The target is the DOMON domain-containing protein CBG21755 from Caenorhabditis briggsae.

Target sequence: ATCDFENEVASMSWMVKGDVLQINFEHKNLTENRWASIAFGNGPGMTNLESIIFSRDDNNVITTNTGFTPKKKKVVVDDVSYVTVRNVQLKGDLLRITVTRPLGPAGPRDFSLDQCVNWIVVPGGALSNGKFKKHHGQIYFVKDVCAAKCTAQRMMRVLSNRIH

Starting nanobody, numbered sequentially along the chain: QVQLVETGGGLVQPGGSLRLSCTASGFLFRFYSMYWVRQAPGKGLEWLSEIDLNGVTTSYADSVKGRFTISRDNAKNTLYLQMNSLQPDDTAVYFCAKLRNGGGGGDDPGVYWGQGTQVTVSS

In silico complex, binder last:
């Protein structure tokens, strides 16, 4: 099963611990007043996608939001994010961030990742007056990600089941 | 392919110290928890320590807590185990490990190991 992704723009991995999906995300060049996202869904194109959005303001504050893209690729940002930020590191323009969410239905759309969907890395767009402007340029698809198959093993269980 | 290579073992007197290293390749090391385990002569595998992907959260078996310190350098893809106050019953082959993310089945152990490095504590 596909459980990680890397290219010149971003790296990520994901794993399920019980009912919780952990996503580790690295953006290799998130400059000031910009956003990037991971989007989820099968489209068509960039429509009807659930999103986790990471933004960096001009004070180097990293904010994480959830939202979705209905029609016209307009991001609708949720008033309250349903993901939890576990760790944030910003070194220069390199962002590393770990978030968790329920694997099953979560947020105002009851969106579940206990299903196989495309995951899409959106390298980013401008953040202007608190608004996420349209992205430009290449997006990257990880086709047919079945996050539930990325079950984290526990070392004590592995050791107790091993045969010499 | 996932590869883990342990180094730094050797012969040391009781009360002595050693630092083990584990060099990783073939996976995104910085995104995975890493583990140390050991196998004493004629014994099964014993879990010793875990470190999360950021190096912030660590845990230890009671038998080594206070004496061993796990650490990592994600820029060098390297995991470390600092072992202090070594005693004869610490004699073992030490392995670093990575758990597989995703389903295995059947006879798949769900873990990747290195070849191990021998630590012998003897006067």

All structures and outcomes below are computational predictions, and none has been confirmed by experiment.

## Design 1: Val111 to Ala

The Val111 to Ala variant is predicted to bind less tightly than the starting nanobody, which remains the baseline. In the binder's CDR3, valine rests against target Val158, whereas alanine only grazes that residue and Met155. The shorter side chain probably covers this hydrophobic helical surface less well.

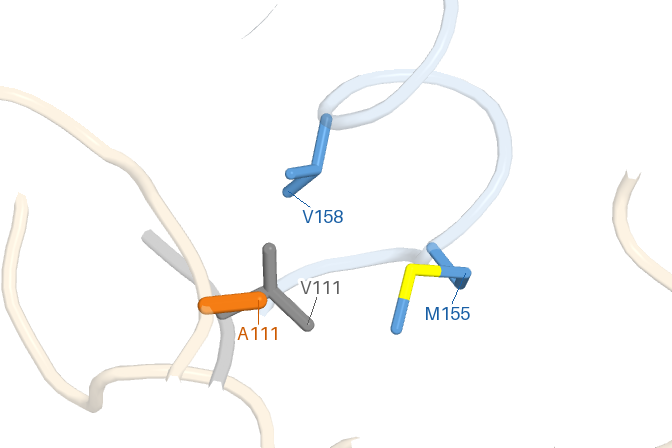
Binder Val111 to Ala beside target Met155 and Val158, with the old side chain in gray, the new one in orange and target residues in blue. These views use one predicted model apiece and draw its polar contacts as dashes; some don't hold up in repeat predictions, and the text doesn't count them.

## Design 2: Asn54 to Phe and Gly103 to Ala

Changing Asn54 to Phe and Gly103 to Ala improves predicted binding, and both enter the baseline. In CDR2, binder residue 54 trades a hydrogen bond to target Asn87 for ring packing against Asn87 and Thr98. In CDR3, Ala103 forms a backbone hydrogen bond with target Lys149, which glycine hardly reaches. This comparison cannot divide the credit between the changes.

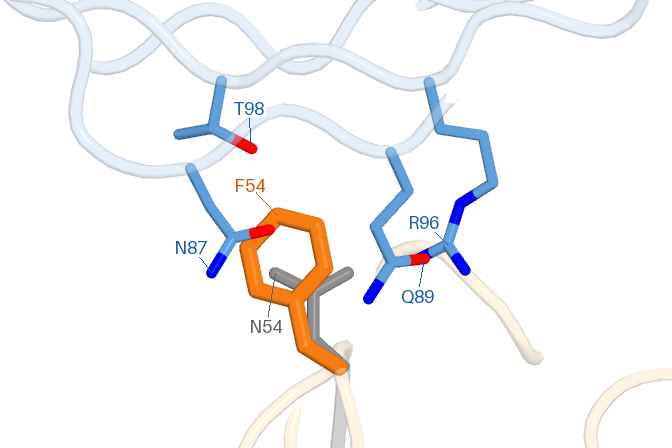
Binder Asn54 to Phe, with target Asn87, Gln89, Arg96 and Thr98.

## Design 3: Leu53 to Phe

With Leu53 to Phe, the modelled association seems to deteriorate sharply, so leucine stays. This CDR2 leucine lightly touches target Gln22, Asn24 and Thr98, and phenylalanine presses more closely on the latter two. Meanwhile, binder Asn101 loses target Cys150, and Ala103 loses its bond to target Lys149. Accommodating the ring may shift the binder at the expense of CDR3.

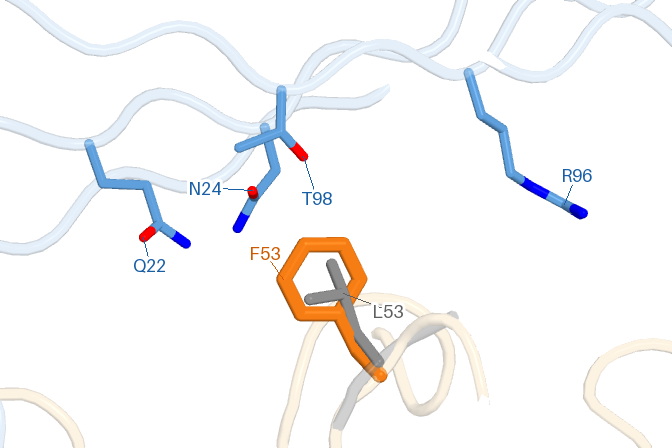
Binder Leu53 to Phe, with target Gln22, Asn24, Arg96 and Thr98.

## Design 4: Asn101 to Leu

The change Asn101 to Leu is computed to stabilize binding and is carried forward. In CDR3, asparagine contacts target Cys3 and Cys150 and hydrogen bonds to the Trp14 backbone. Leucine gives up that bond, keeps the cysteine contacts and adds target Met15. These sulfur-containing side chains form a largely nonpolar patch, which appears to reward hydrophobic coverage more than a polar bond.

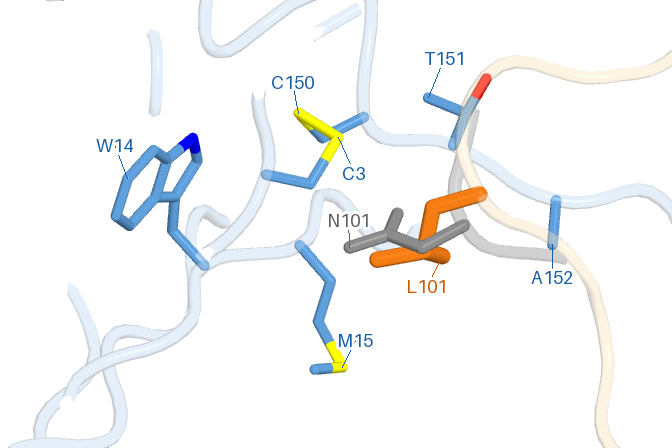
Binder Asn101 to Leu, with target Cys3, Trp14, Met15 and Cys150.

## Design 5: Leu28 to Pro

The Leu28 to Pro variant is expected to bind far less tightly than the baseline and is dropped. This CDR1 residue moves its contact from target Glu6 to Asp4, and nearby binder Tyr32 loses target Met15. Proline restricts the backbone and lacks an amide hydrogen, so it may distort the loop.

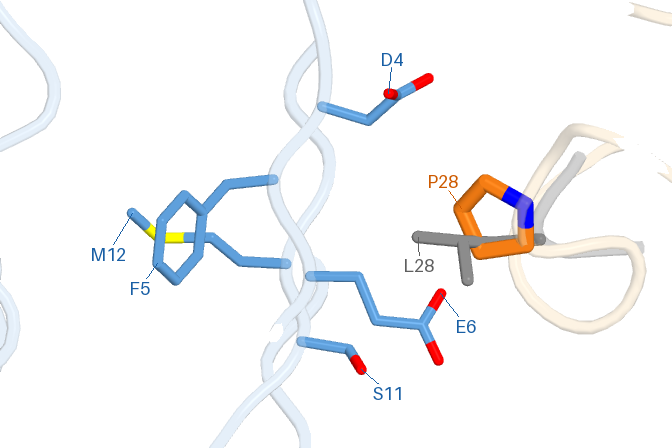
Binder Leu28 to Pro, with target Asp4, Phe5, Glu6, Ser11 and Met12.

## Design 6: Leu101 to Tyr

Leu101 to Tyr improves predicted binding and joins the baseline. Tyrosine keeps leucine's contacts with target Met15 and Cys150, leaves Cys3 and reaches Thr151 and Ala152. Its broad ring plausibly bridges the target's strand and neighboring loop, although binder Tyr32 loses a hydrogen bond to target Asp4.

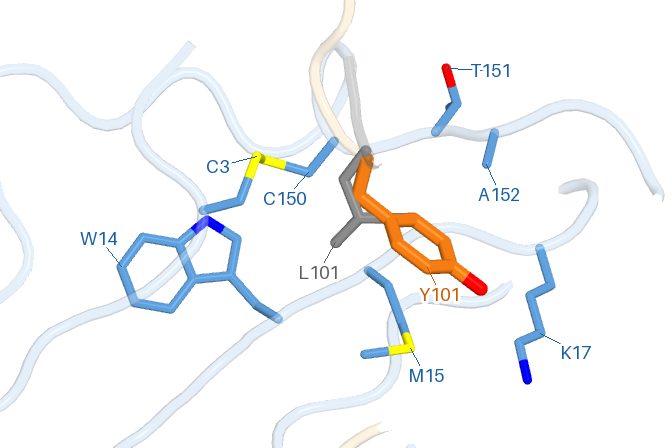
Binder Leu101 to Tyr, with target Cys3, Met15, Cys150, Thr151 and Ala152.

## Design 7: Phe31 to Leu and Tyr101 to Gln

With Phe31 to Leu and Tyr101 to Gln, the computed association seems to weaken, and the baseline stands. In CDR1, residue 31 still covers target Ser11 to Ser13, but exchanges Asn24 and Arg96 for Glu26 and moves its backbone hydrogen bond from Asn24 to Ser13. Binder Gln101 keeps target Met15, gains Cys3 and bonds to the Trp14 backbone, while losing Cys150 to Ala152. That lost packing is a plausible cause, though this pair alone cannot establish it.

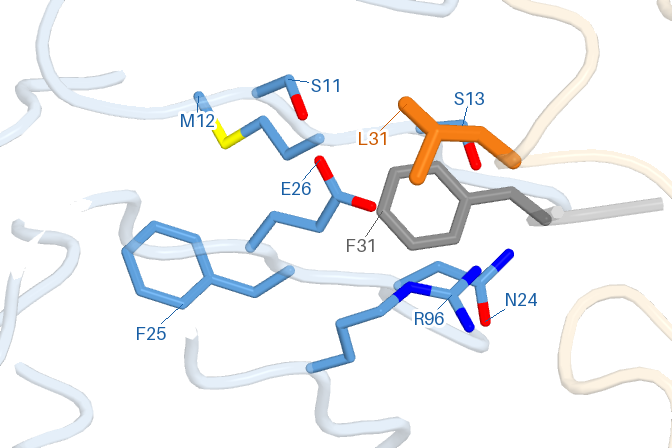
Binder Phe31 to Leu, with target Ser11, Met12, Ser13, Asn24, Glu26 and Arg96.

## Design 8: Leu53 to Phe

On the present baseline, Leu53 to Phe is computed to destabilize binding and is not kept. The ring again turns glancing contacts with target Asn24 and Thr98 into closer packing, but binder Phe54 now loses Thr98. The adjacent rings may compete for the same strand surface.

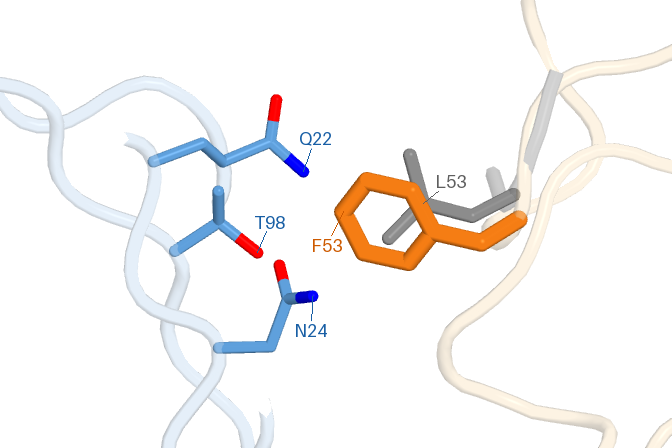
Binder Leu53 to Phe, with target Gln22, Asn24 and Thr98.

## Design 9: Phe31 to Leu

The Phe31 to Leu variant is predicted to bind slightly more tightly and becomes the baseline. Leucine stays against target Ser11 to Ser13, packs against Glu26 in place of Asn24 and Arg96, and adds a backbone hydrogen bond to Ser13 while keeping that to Asn24. Binder Tyr32 regains its bond to target Asp4, so the smaller side chain may let CDR1 settle better. Design 7 differs from this one only by Gln101, which ties its poorer result to glutamine.

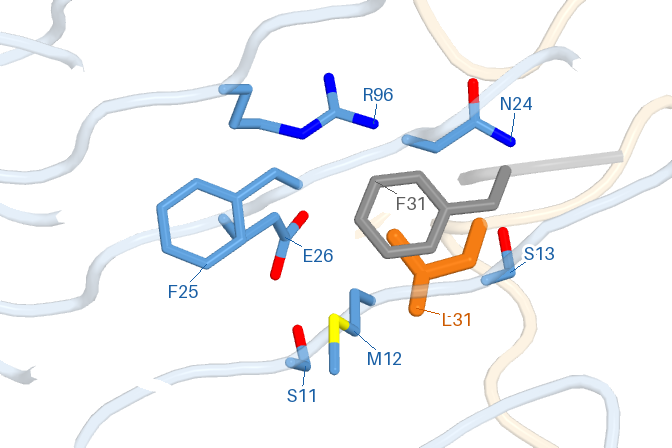
Binder Phe31 to Leu, with target Ser11 to Ser13, Asn24 to Glu26 and Arg96.

## Design 10: Tyr101 to Leu

Tyr101 to Leu makes little difference to predicted binding, so tyrosine stays. Both side chains contact target Met15 and Ala152, with leucine taking Cys3 and Cys150 in place of Thr151. Either seems able to cover the patch, and tyrosine's advantage in design 6 does not recur alongside binder Leu31.

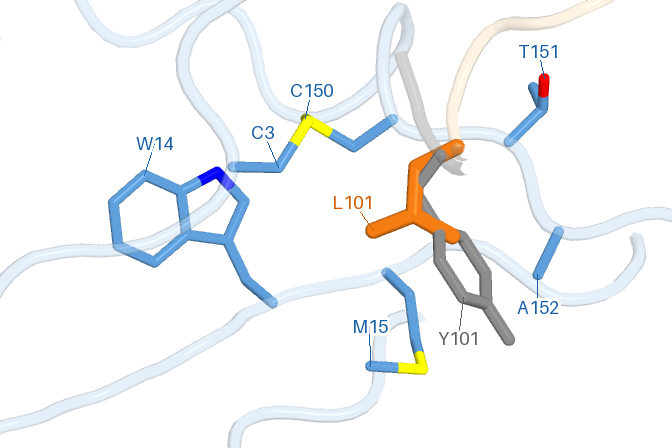
Binder Tyr101 to Leu, with target Cys3, Met15, Cys150, Thr151 and Ala152.

## Design 11: Arg30 to Asp

With Arg30 to Asp, the modelled association seems to deteriorate, and arginine is retained. This CDR1 arginine lies against target Glu26 and forms a salt bridge with it. Aspartate preserves the backbone hydrogen bond to target Arg96 but puts a negative charge beside Glu26. Replacing attraction with repulsion is the likely cost.

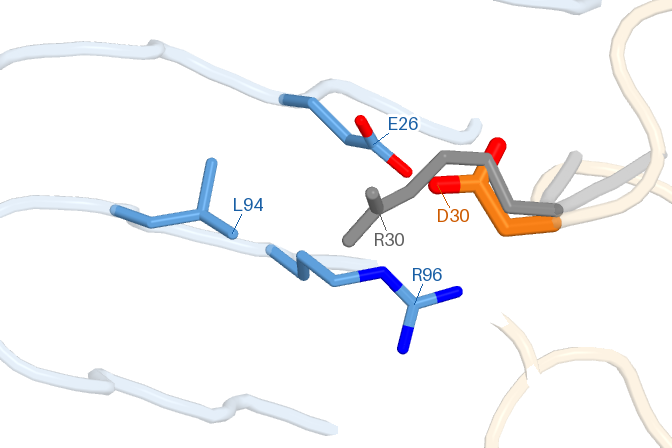
Binder Arg30 to Asp, with target Glu26, Leu94 and Arg96.

## Design 12: Phe54 to Asn

For Phe54 to Asn, the computed effect on binding is destabilizing, and phenylalanine stays. The ring spans target Asn87, Gln89, Arg96 and Ile97, whereas asparagine hydrogen bonds to Asn87 and Arg96 and packs only against Gln89. Binder Leu31 and Leu53 also lose backbone bonds to the target. Because binder Ala103 is unchanged, this reversal isolates a benefit of Phe54, probably its broad coverage of the strands.

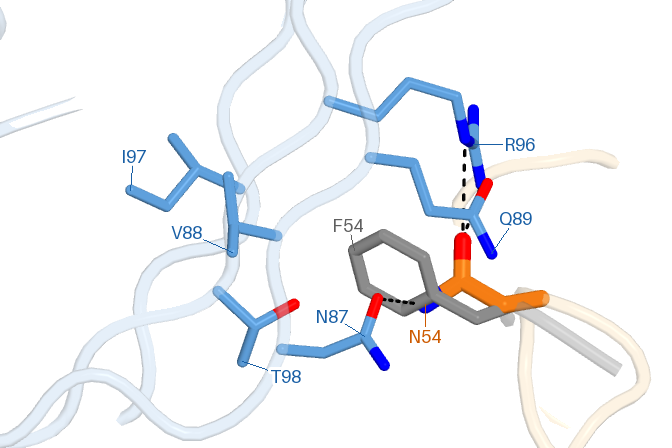
Binder Phe54 to Asn, with target Asn87, Gln89, Arg96 and Ile97.

## Design 13: Leu31 to Tyr and Gly102 to Gln

The variant with Leu31 to Tyr and Gly102 to Gln is predicted to bind far less tightly and is discarded. In the baseline, binder Leu31 fits against target Ser11 to Ser13 and Glu26, while Gly102 in CDR3 makes backbone hydrogen bonds with target Ala1 and Thr151. The variant cannot be placed reliably on the target, so its contacts are unknown. Added bulk or lost glycine flexibility could be responsible, but neither change is isolated.

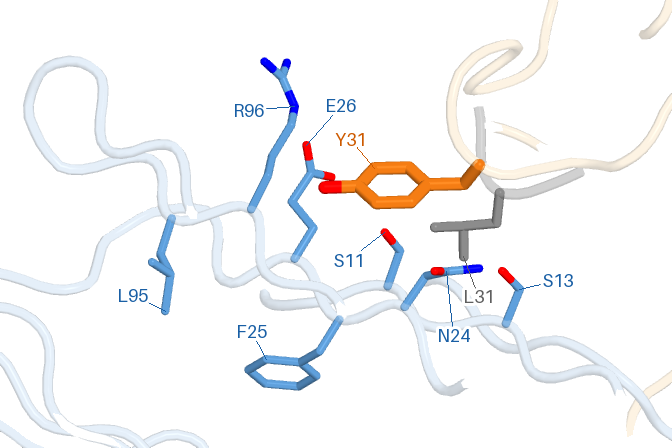
Binder Leu31 to Tyr, with target Ser11, Ser13, Asn24, Glu26 and Arg96.

## Design 14: Leu53 to Thr

Leu53 to Thr impairs predicted binding and is not adopted. Leucine now sits against target Asn24 and makes a backbone hydrogen bond to Arg96. Threonine loses that bond and only skims Asn24 and Thr98, and binder Arg30 also loses its bond to Arg96. The shorter, more polar side chain probably fills this space poorly.

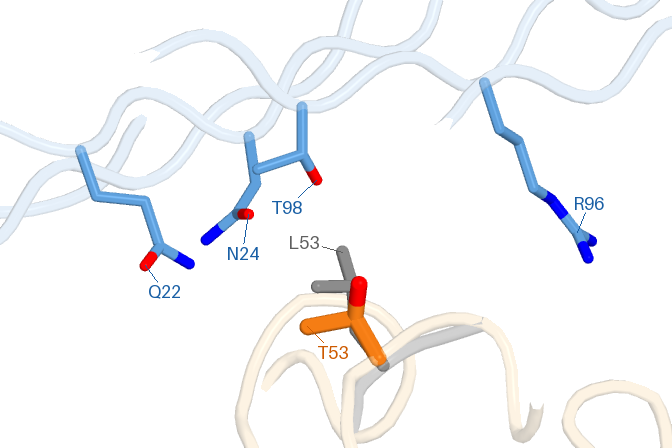
Binder Leu53 to Thr, with target Gln22, Asn24, Arg96 and Thr98.

## Design 15: Leu53 to Asn and Pro109 to Val

With Leu53 to Asn and Pro109 to Val, the modelled association seems to weaken slightly, leaving the baseline unchanged. Asparagine replaces packing with hydrogen bonds to target Asn24 and Thr98 and keeps the backbone bond to Arg96. In CDR3, proline brushes target Val158 and Arg162, whereas valine meets Gln153. Binder framework residues Leu45 and Trp113 both lose target Arg162, which may offset the gains. The effects of the two changes cannot be separated.

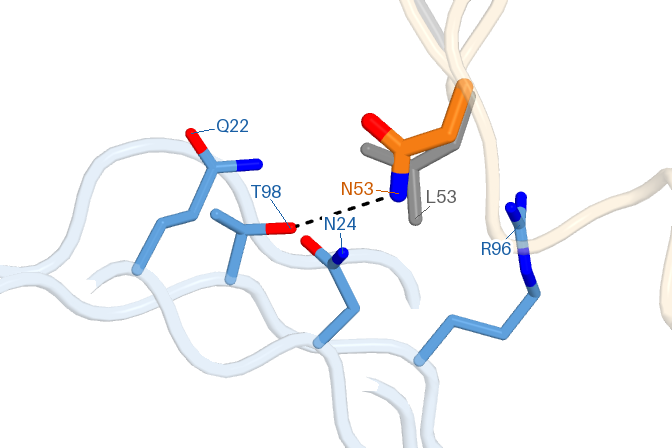
Binder Leu53 to Asn, with target Gln22, Asn24, Arg96 and Thr98.

## Design 16: Leu31 to Phe and Tyr101 to Gln

Together, Leu31 to Phe and Tyr101 to Gln are computed to destabilize binding strongly, and neither is kept. Binder Phe31 adds packing against target Asn24 but lacks leucine's backbone bonds to Ser13 and Asn24. Binder Gln101 touches target Cys3 and bonds to the Trp14 backbone, abandoning Met15, Thr151 and Ala152. Designs 7 and 9 suggest that both changes contribute, glutamine probably more.

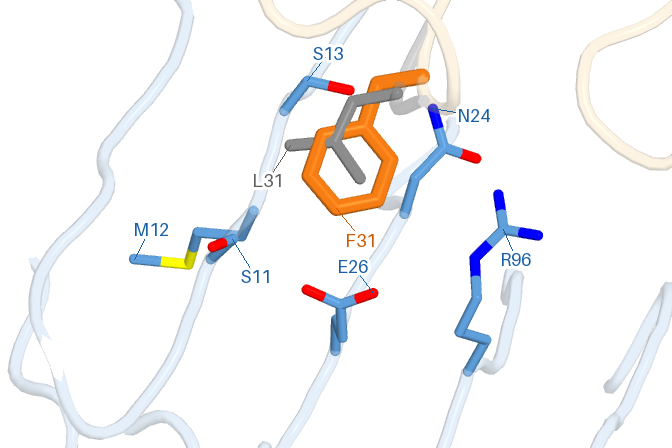
Binder Leu31 to Phe, with target Ser11, Met12, Ser13, Asn24 and Glu26.

## Design 17: Leu53 to Gln

The Leu53 to Gln variant is expected to bind less tightly than the baseline and is set aside. Glutamine keeps the backbone bond to target Arg96 and replaces packing against Asn24 with hydrogen bonds to Asn24 and Thr98. Nearby, binder Arg30 loses its bond to target Arg96, and binder Leu31 loses target Glu26. Polar groups must shed water to pair, so the new bonds may not repay these losses.

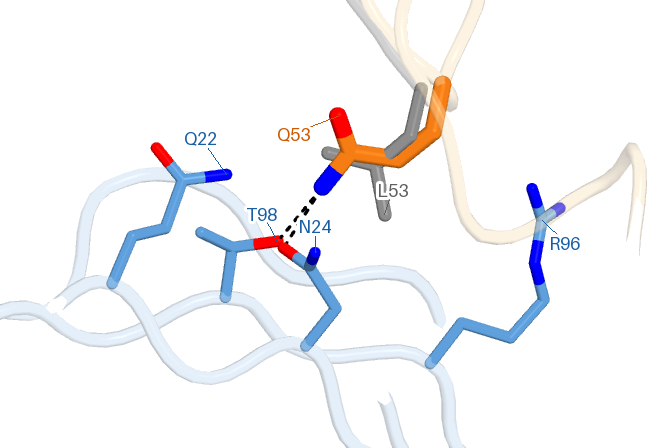
Binder Leu53 to Gln, with target Gln22, Asn24, Arg96 and Thr98.

## Design 18: Arg30 to Asn

Arg30 to Asn makes no clear difference to predicted binding, and the baseline keeps arginine. Asparagine replaces the salt bridge to target Glu26 with a hydrogen bond and preserves the backbone bond to Arg96. Set beside design 11, this suggests that a neutral donor suffices and that avoiding negative charge matters more than supplying positive charge.

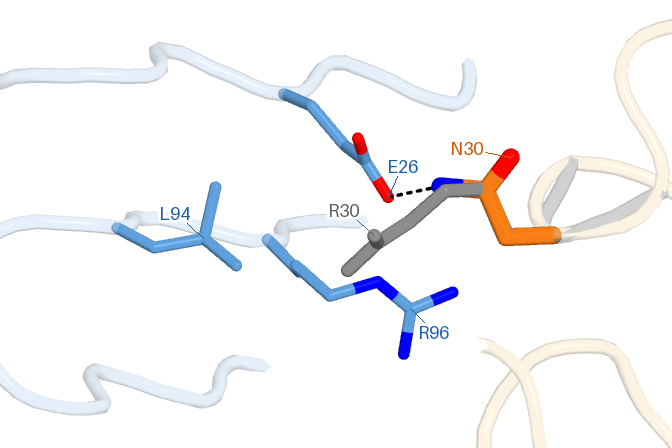
Binder Arg30 to Asn, with target Glu26, Leu94 and Arg96.

## Design 19: Val111 to Ala

With Val111 to Ala, the modelled association seems to hold, and valine stays. Valine contacts target Met155 and Val158, while alanine retains Met155. In design 1 alanine only grazes both, so the firmer remaining contact may explain why it is tolerated here.

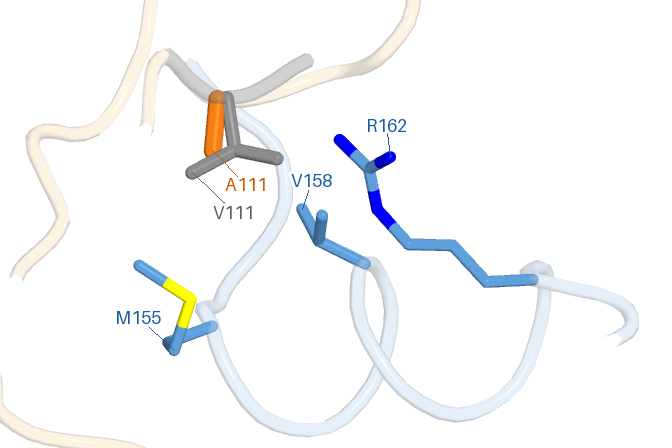
Binder Val111 to Ala, with target Met155, Val158 and Arg162.

## Best design and target preferences

Design 9 is the best overall and is predicted to bind far better than the starting nanobody, with a confidently modelled interface. It carries Phe31 to Leu, Asn54 to Phe, Asn101 to Tyr and Gly103 to Ala.

Final sequence: QVQLVETGGGLVQPGGSLRLSCTASGFLFRLYSMYWVRQAPGKGLEWLSEIDLFGVTTSYADSVKGRFTISRDNAKNTLYLQMNSLQPDDTAVYFCAKLRYGAGGGDDPGVYWGQGTQVTVSS

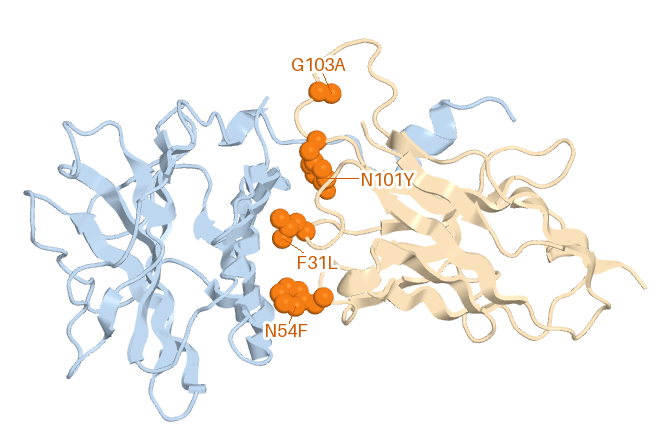
The whole final complex, with the target in pale blue, the binder in pale orange and side chains that differ from the start as orange spheres.

The predictions favor hydrophobic coverage at binder positions 54 and 101. Phenylalanine at 54 spans the target strands around Asn87 and Arg96, and tyrosine or leucine at 101 covers target Met15 and the loop around Ala152. The amide side chains tried at these positions do worse despite forming hydrogen bonds. At binder position 53, leucine outperforms both the larger phenylalanine and the polar threonine and glutamine.

In CDR1, the predictions slightly favor leucine over phenylalanine at 31 and accept arginine or asparagine at 30, facing target Glu26. Aspartate at 30 and proline at 28 are best avoided, as is Tyr31 combined with Gln102.

Binder Tyr35, Val37, Leu45, Trp47, Leu99, Val111 and Trp113 cover the target's hydrophobic helix from Met155 to Leu159. Of these only position 111 is varied, and the predictions make valine the safer choice there, since alanine at best matches it.